# A nanobody against a phage tail assembly chaperone

The target was a phage tail assembly chaperone from Comamonadaceae: MAKLTLTAKPTFTVTVQIPVLGGGTEPVRFTFKAKRRSEFSDWLKELTENPGGRKDEEIVQEIASGWELEEAFNEKNIAELNELYPGASRAIVAAYINEYTGAKAGN

Starting nanobody, numbered sequentially: DVQLVESGGGLVQPGGSLRLSCAASESNLRLYLMAWYRQGPGEQRELVAVIWNERYINYADSVKGRFTISRDNAKNMVYLLMSNLRPEDTAVYYCNRGWSDPWGQGTQVTVSS

The predicted pose of the binder on its target:
Amino acid sequence: MAKLTLTAKPTFTVTVQIPVLGGGTEPVRFTFKAKRRSEFSDWLKELTENPGGRKDEEIVQEIASGWELEEAFNEKNIAELNELYPGASRAIVAAYINEYTGAKAGN
Amino acid sequence: DVQLVESGGGLVQPGGSLRLSCAASESNLRLYLMAWYRQGPGEQRELVAVIWNERYINYADSVKGRFTISRDNAKNMVYLLMSNLRPEDTAVYYCNRGWSDPWGQGTQVTVSS
């Protein structure tokens, strides 16, 4: 089914390239929460105007609702992912922002 | 361990220009939303400009048309070109990746005749 409608889906999926120690990345599929373009803009504005107000794992939960790892998607396991793979949370958020701004993987 | 080092500040007359630089120690700067903030004497730190990529750049109303943020991901650098400077632009300027990163020392900009 490839036909557009004016009924928005509540989520979408993106494969995020998680940086690994020693170089390179590993792909992990994330289920992201669909925001309207105006809601995305408001979210990003609030994030940038209030630095230090939220932890990385809280930010990830604001934009995502699931992943294709064996572990449950929750705050504890998101924090553990970021401990084991430094930069993981930032890669996840970057992938989300790229979907709204037109940047593509490899940039 | 992220180190962000601001530079390029100084004393300038009203109407003058300065270019601030931010050197980042991270090799993957393209993964980060980058921003400039400023803090005047006795004031809270405020957002000046934010850049994600060439299609997403925003400015505080007070600097629109006068300041230009840019980034060079190959050099891990972020810049703020400030033109037509006014005394109210006097502040310490900081670059930051936002969110939970620690603040650097900043660079002082003083606009005075």

All structures and binding changes described here were computed, and none was confirmed experimentally.

## The CDR3 and CDR2 loops

The first variant was S100D, at a CDR3 serine that hydrogen-bonded to target D56. It came out ahead in the prediction and became the parent. The aspartate formed a salt bridge with target R90, which probably outweighed its proximity to the like charge of D56.

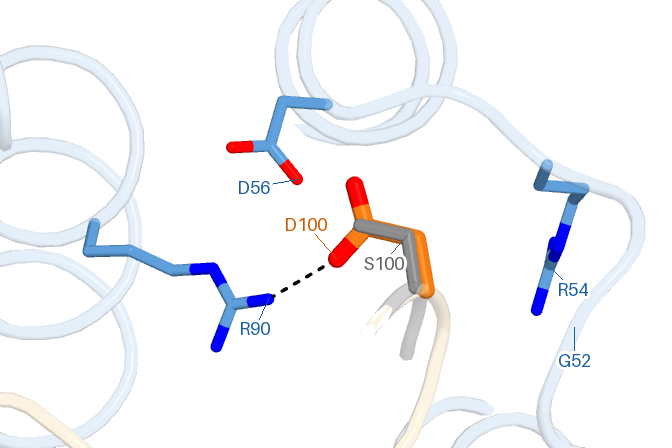
S100D near target D56 and R90, with the old side chain in gray, the new one in orange and target residues in blue. Only one of the repeated predictions is pictured each time, with dashes for its possible hydrogen bonds; the discussion ignores those that don't recur across predictions.

R55L replaced a CDR2 arginine that only grazed target T101 and G102. Computed binding was about level, so the parent stayed. Leucine rested against G102, and the positive charge seemed dispensable.

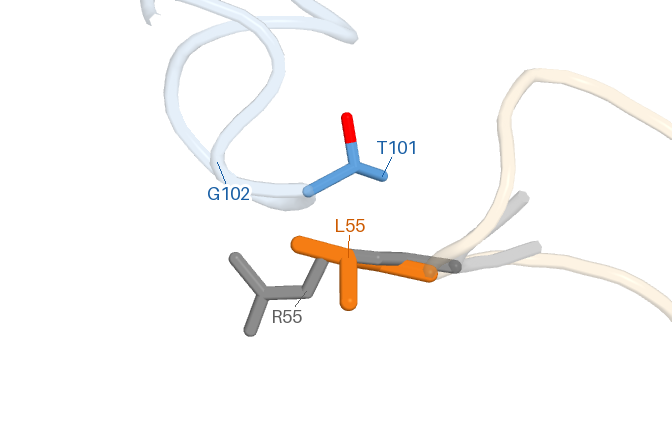
R55L beside target T101 and G102.

N53D altered a CDR2 asparagine in light contact with target N98, T101 and A103. The variant was predicted to bind far worse, and no reliable binding mode emerged. Aspartate adds charge and cannot donate the amide's hydrogen bonds, though such light contacts hardly explained so large a loss.

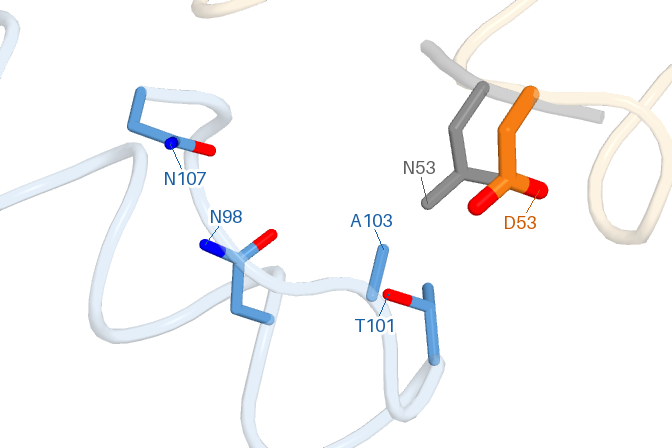
N53D with target N98, T101 and A103.

## The surface from target L44 to A103

Y32W, R97F, W99Q and D100T came together. Binder Y32, R97 and D100 all lay by target R90, while W99 packed against target L47, I59, R90 and V93. Predicted affinity was far lower. Q99 lost I59 and V93, and T100 traded the salt bridge for a hydrogen bond. Both losses were plausible causes, but neither was isolated.

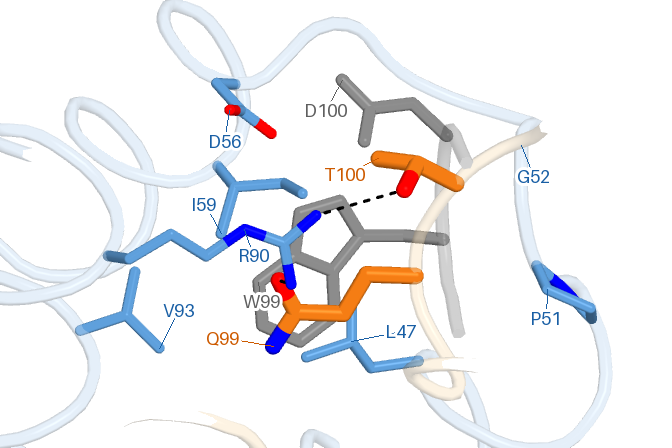
W99Q and D100T among target L47, I59, R90 and V93.

L33H changed a CDR1 leucine lying against target L44 and T48. Computed binding went down sharply. Histidine kept only T48, the nanobody shifted, and binder W52 lost target A94 and N98. A polar ring probably suited this nonpolar patch poorly.

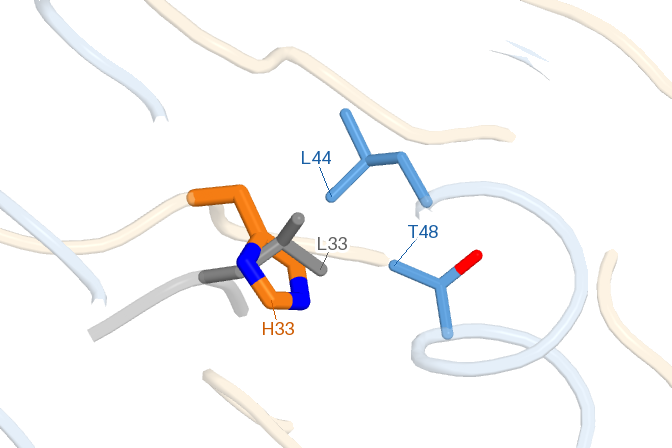
L33H at target L44 and T48.

N53T revisited the asparagine that brushed target N98, T101 and A103. It came out far behind in the prediction, with no dependable placement on the target. Since threonine is neutral, charge alone could not account for this position's sensitivity, and the amide's shape may have mattered.

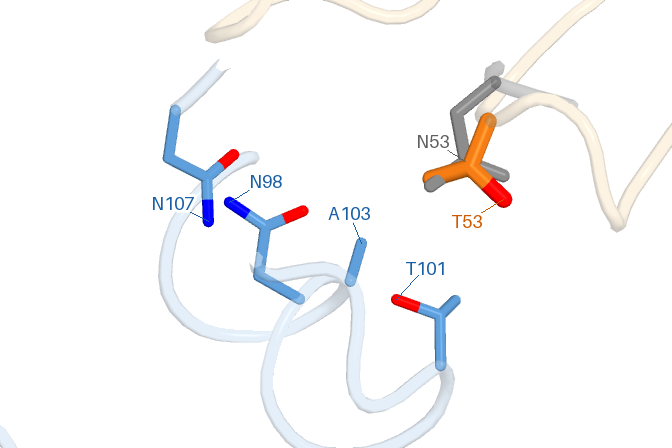
N53T near target N98, T101 and A103.

W99Y shrank the ring that packed against target L47, I59, R90 and V93 and hydrogen-bonded to D56. The variant underperformed in silico. Tyrosine kept the nonpolar partners and the backbone hydrogen bond to target G52, but lost R90 and D56. The larger indole apparently spanned the pocket better.

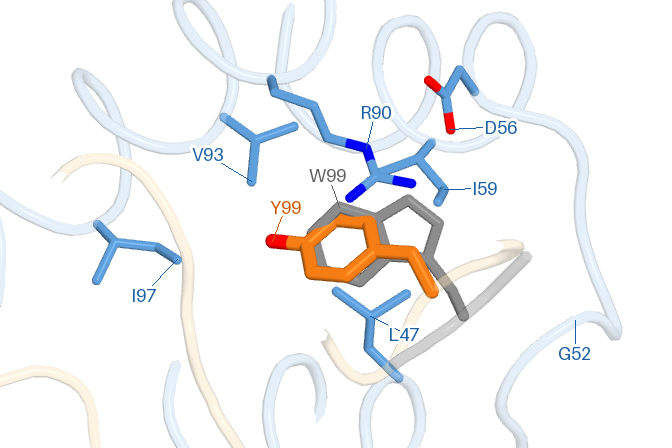
W99Y amid target L47, D56, I59, R90 and V93.

The next variant combined N28S, L31F, E54P and D100S. Binder N28 and E54 had no lasting contacts, L31 skimmed target R90, A91 and A94, and D100 paired with R90. Predicted affinity was much lower. F31 made no stable contact, P54 touched target N107, and S100 offered R90 only a hydrogen bond. Giving up the salt bridge probably contributed, although blame could not be divided.

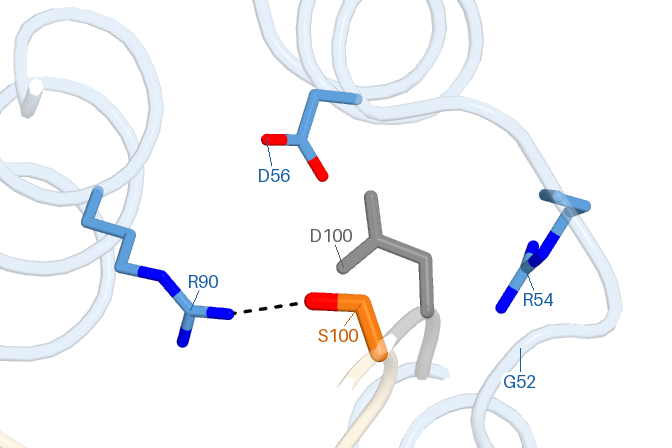
D100S with target D56 and R90.

W52F changed a CDR2 tryptophan that sat on target A94, I97, N98 and T101 and hydrogen-bonded to N98. It outperformed the parent in silico and was carried forward. Phenylalanine gave up T101 and the hydrogen bond but kept the other packing, while binder Y32 gained target A91 and A94. The smaller ring may have let CDR1 settle closer to this helix.

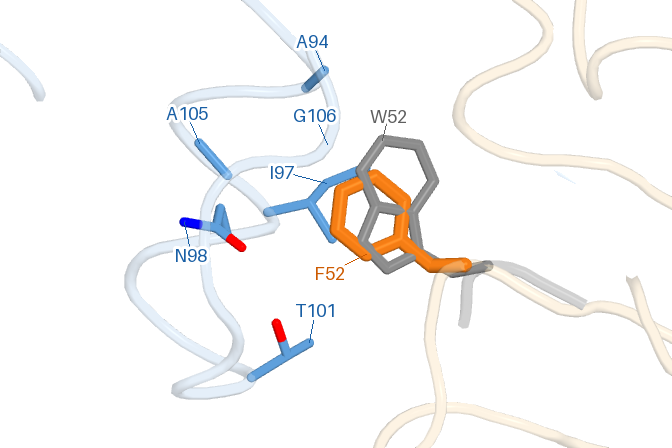
W52F against target A94, I97, N98 and T101.

## Around target R90 and N98

D101N neutralized a CDR3 aspartate that formed a salt bridge with target R90. Computed binding went down. Asparagine found no consistent partner, and binder Y32 lost target A91 and A94. The acid may have been offsetting repulsion between binder R97 and target R90.

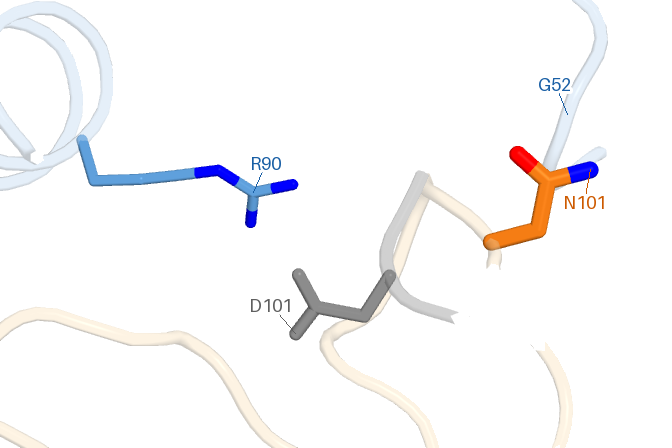
D101N near target R90.

N53R lengthened a side chain that, in this parent, hydrogen-bonded to target T101 and touched A103. The variant was predicted to bind worse. Arginine instead hydrogen-bonded to target N98 and reached N107, which apparently did not replace asparagine's close fit.

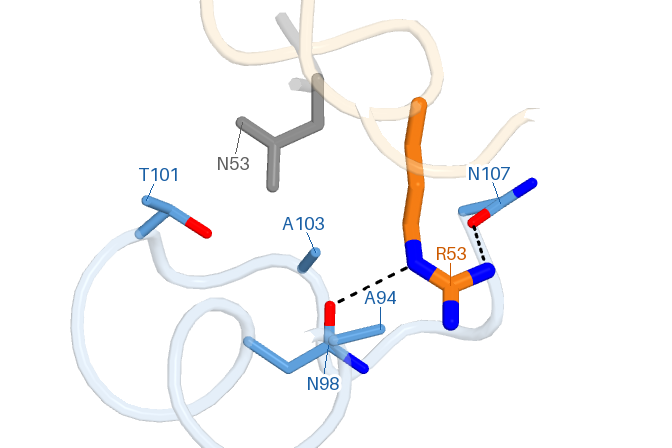
N53R with target N98, T101, A103 and N107.

G98L added a side chain to a CDR3 glycine at the fringe of target L47, T48 and P51. It underperformed badly in silico. Leucine packed against T48 and its backbone hydrogen-bonded to target R90, but binder Y32 lost target A91 and A94, and binder R97 no longer packed against R90. Its bulk may have displaced these neighbors.

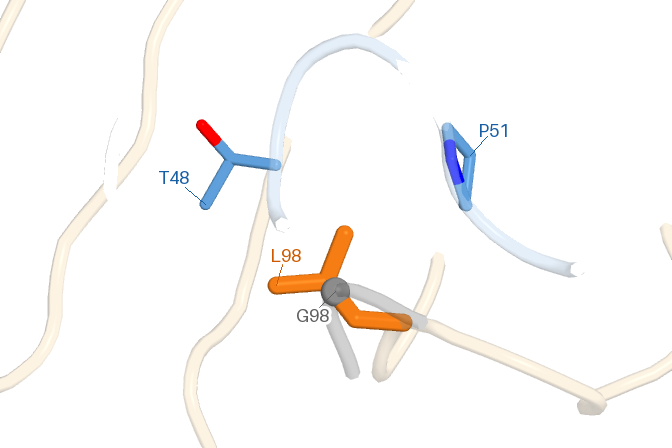
G98L beside target T48 and P51.

E54P, R97S, G98P and D101N were tried together. Binder E54 had no regular partner, G98 lay lightly against target L47, T48 and P51, and R97 and D101 met target R90 with like and opposite charge, respectively. Predicted affinity was higher, making this the parent. S97 hydrogen-bonded to R90, while P98 packed against T48 and bonded to R90 through its backbone. Binder L31 took over target A91 and A94 from Y32, and L33 gained target I97.

No single change could be credited. Removing R97 plausibly relieved repulsion and made D101 expendable, and compact proline may have fitted where leucine had not.

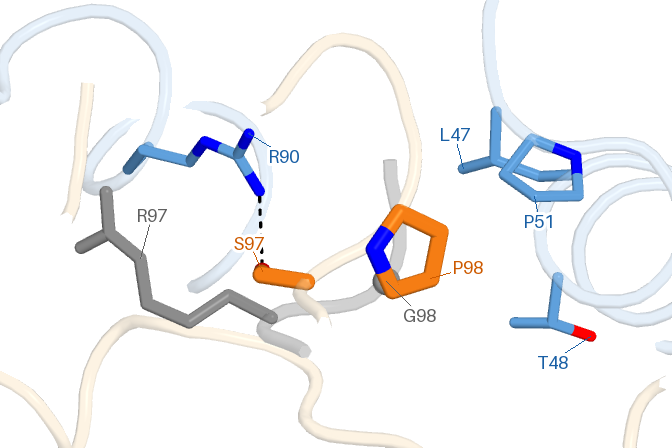
G98P and R97S with target T48, P51 and R90.

## Across the CDR loops

V50R, F52W, N53K and S97R formed the next variant. Binder V50 grazed target T48, F52 lay on target A94, I97 and N98, N53 hydrogen-bonded to target N98 and T101, and S97 bonded to target R90. Computed binding dropped steeply, and no trustworthy complex was obtained. Added bulk and positive charge were likely suspects, though the changes could not be separated.

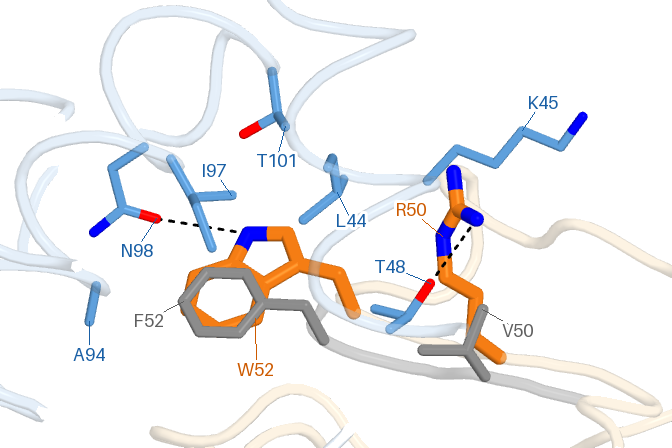
F52W and V50R near target T48, A94, I97 and N98.

R55L was tested on the current parent, where the arginine packed against target T101 and G102 and hydrogen-bonded to the T101 backbone. Predicted affinity was essentially unchanged, and R55 was retained. Leucine preserved the packing, suggesting the hydrogen bond added little.

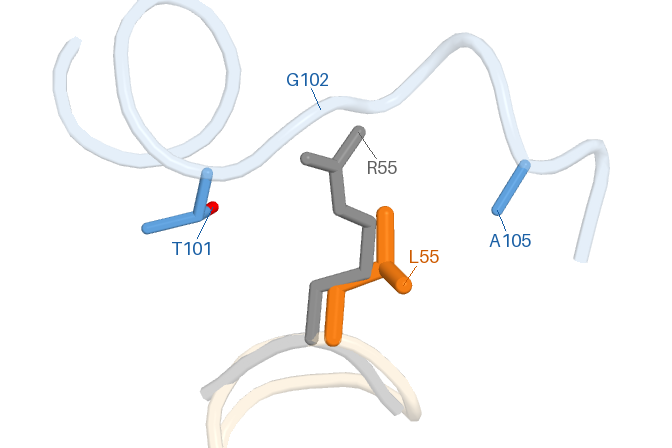
R55L alongside target T101 and G102.

Another variant joined L33H, F52M, P98E and D100W. Binder L33 touched target L44, T48 and I97; F52 covered target A94, I97 and N98; P98 met target T48 and R90; and D100 now rested against target R54. The design was predicted to bind much worse and had no convincing pose. L33H had been costly alone, but the other changes could also have contributed.

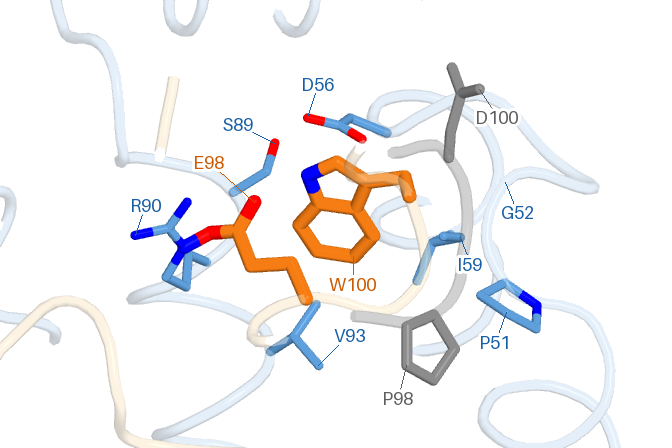
D100W and P98E near target P51, D56 and R90.

L31G, Y32R, F52L and W99Y altered packing residues: L31 on target A91 and A94, Y32 on target R90, F52 on target A94, I97 and N98, and W99 in its pocket. The variant came out far behind in the prediction. G31 scarcely reached A94, L52 kept only I97, Y99 lost target D56 and I59, and R32 brought a like charge to R90. Thinner packing and repulsion probably outweighed a regained salt bridge from D100 to R90.

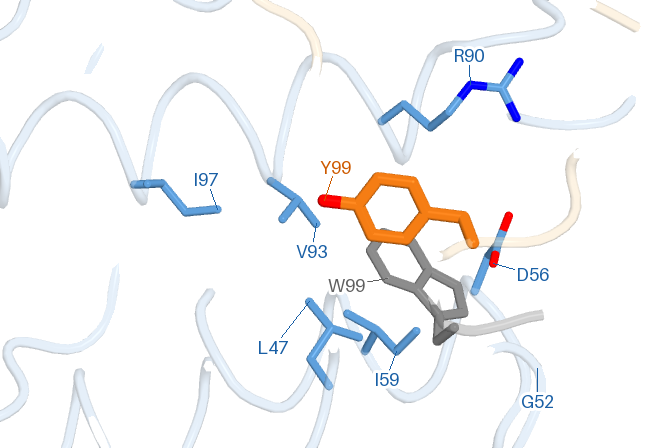
W99Y with target L47, D56, I59, R90 and V93.

## The resulting interface

The best design carried W52F, E54P, R97S, G98P, S100D and D101N. It had a confidently modelled interface and was predicted to bind far better than the start.

Its sequence was: DVQLVESGGGLVQPGGSLRLSCAASESNLRLYLMAWYRQGPGEQRELVAVIFNPRYINYADSVKGRFTISRDNAKNMVYLLMSNLRPEDTAVYYCNSPWDNPWGQGTQVTVSS

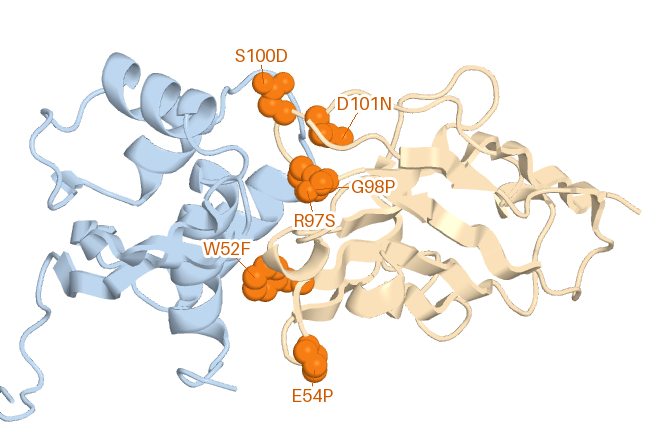
The final complex, with the target pale blue, the binder pale orange and side chains that differ from the start as orange spheres.

The predictions favored nonpolar packing on the target's helices: W99 in the pocket of target L47, I59 and V93, L33 across target L44, T48 and I97, and phenylalanine over tryptophan at binder position 52. Asparagine was preferred at binder position 53, by target N98 and T101, whereas position 55 tolerated arginine or leucine. Binder Y37, L47, Y56 and W103 also contacted the target but were never varied.

Around target R90, the predictions favored acidic or hydrogen-bonding partners, depending on context. D100 helped when introduced, although it ended up against target R54, and S97, P98 and N101 were favored only as part of a combination. The changes to avoid, on these predictions, were a smaller residue at 99, histidine at 33, leucine at 98, replacing N53, and removing D101 while R97 remained.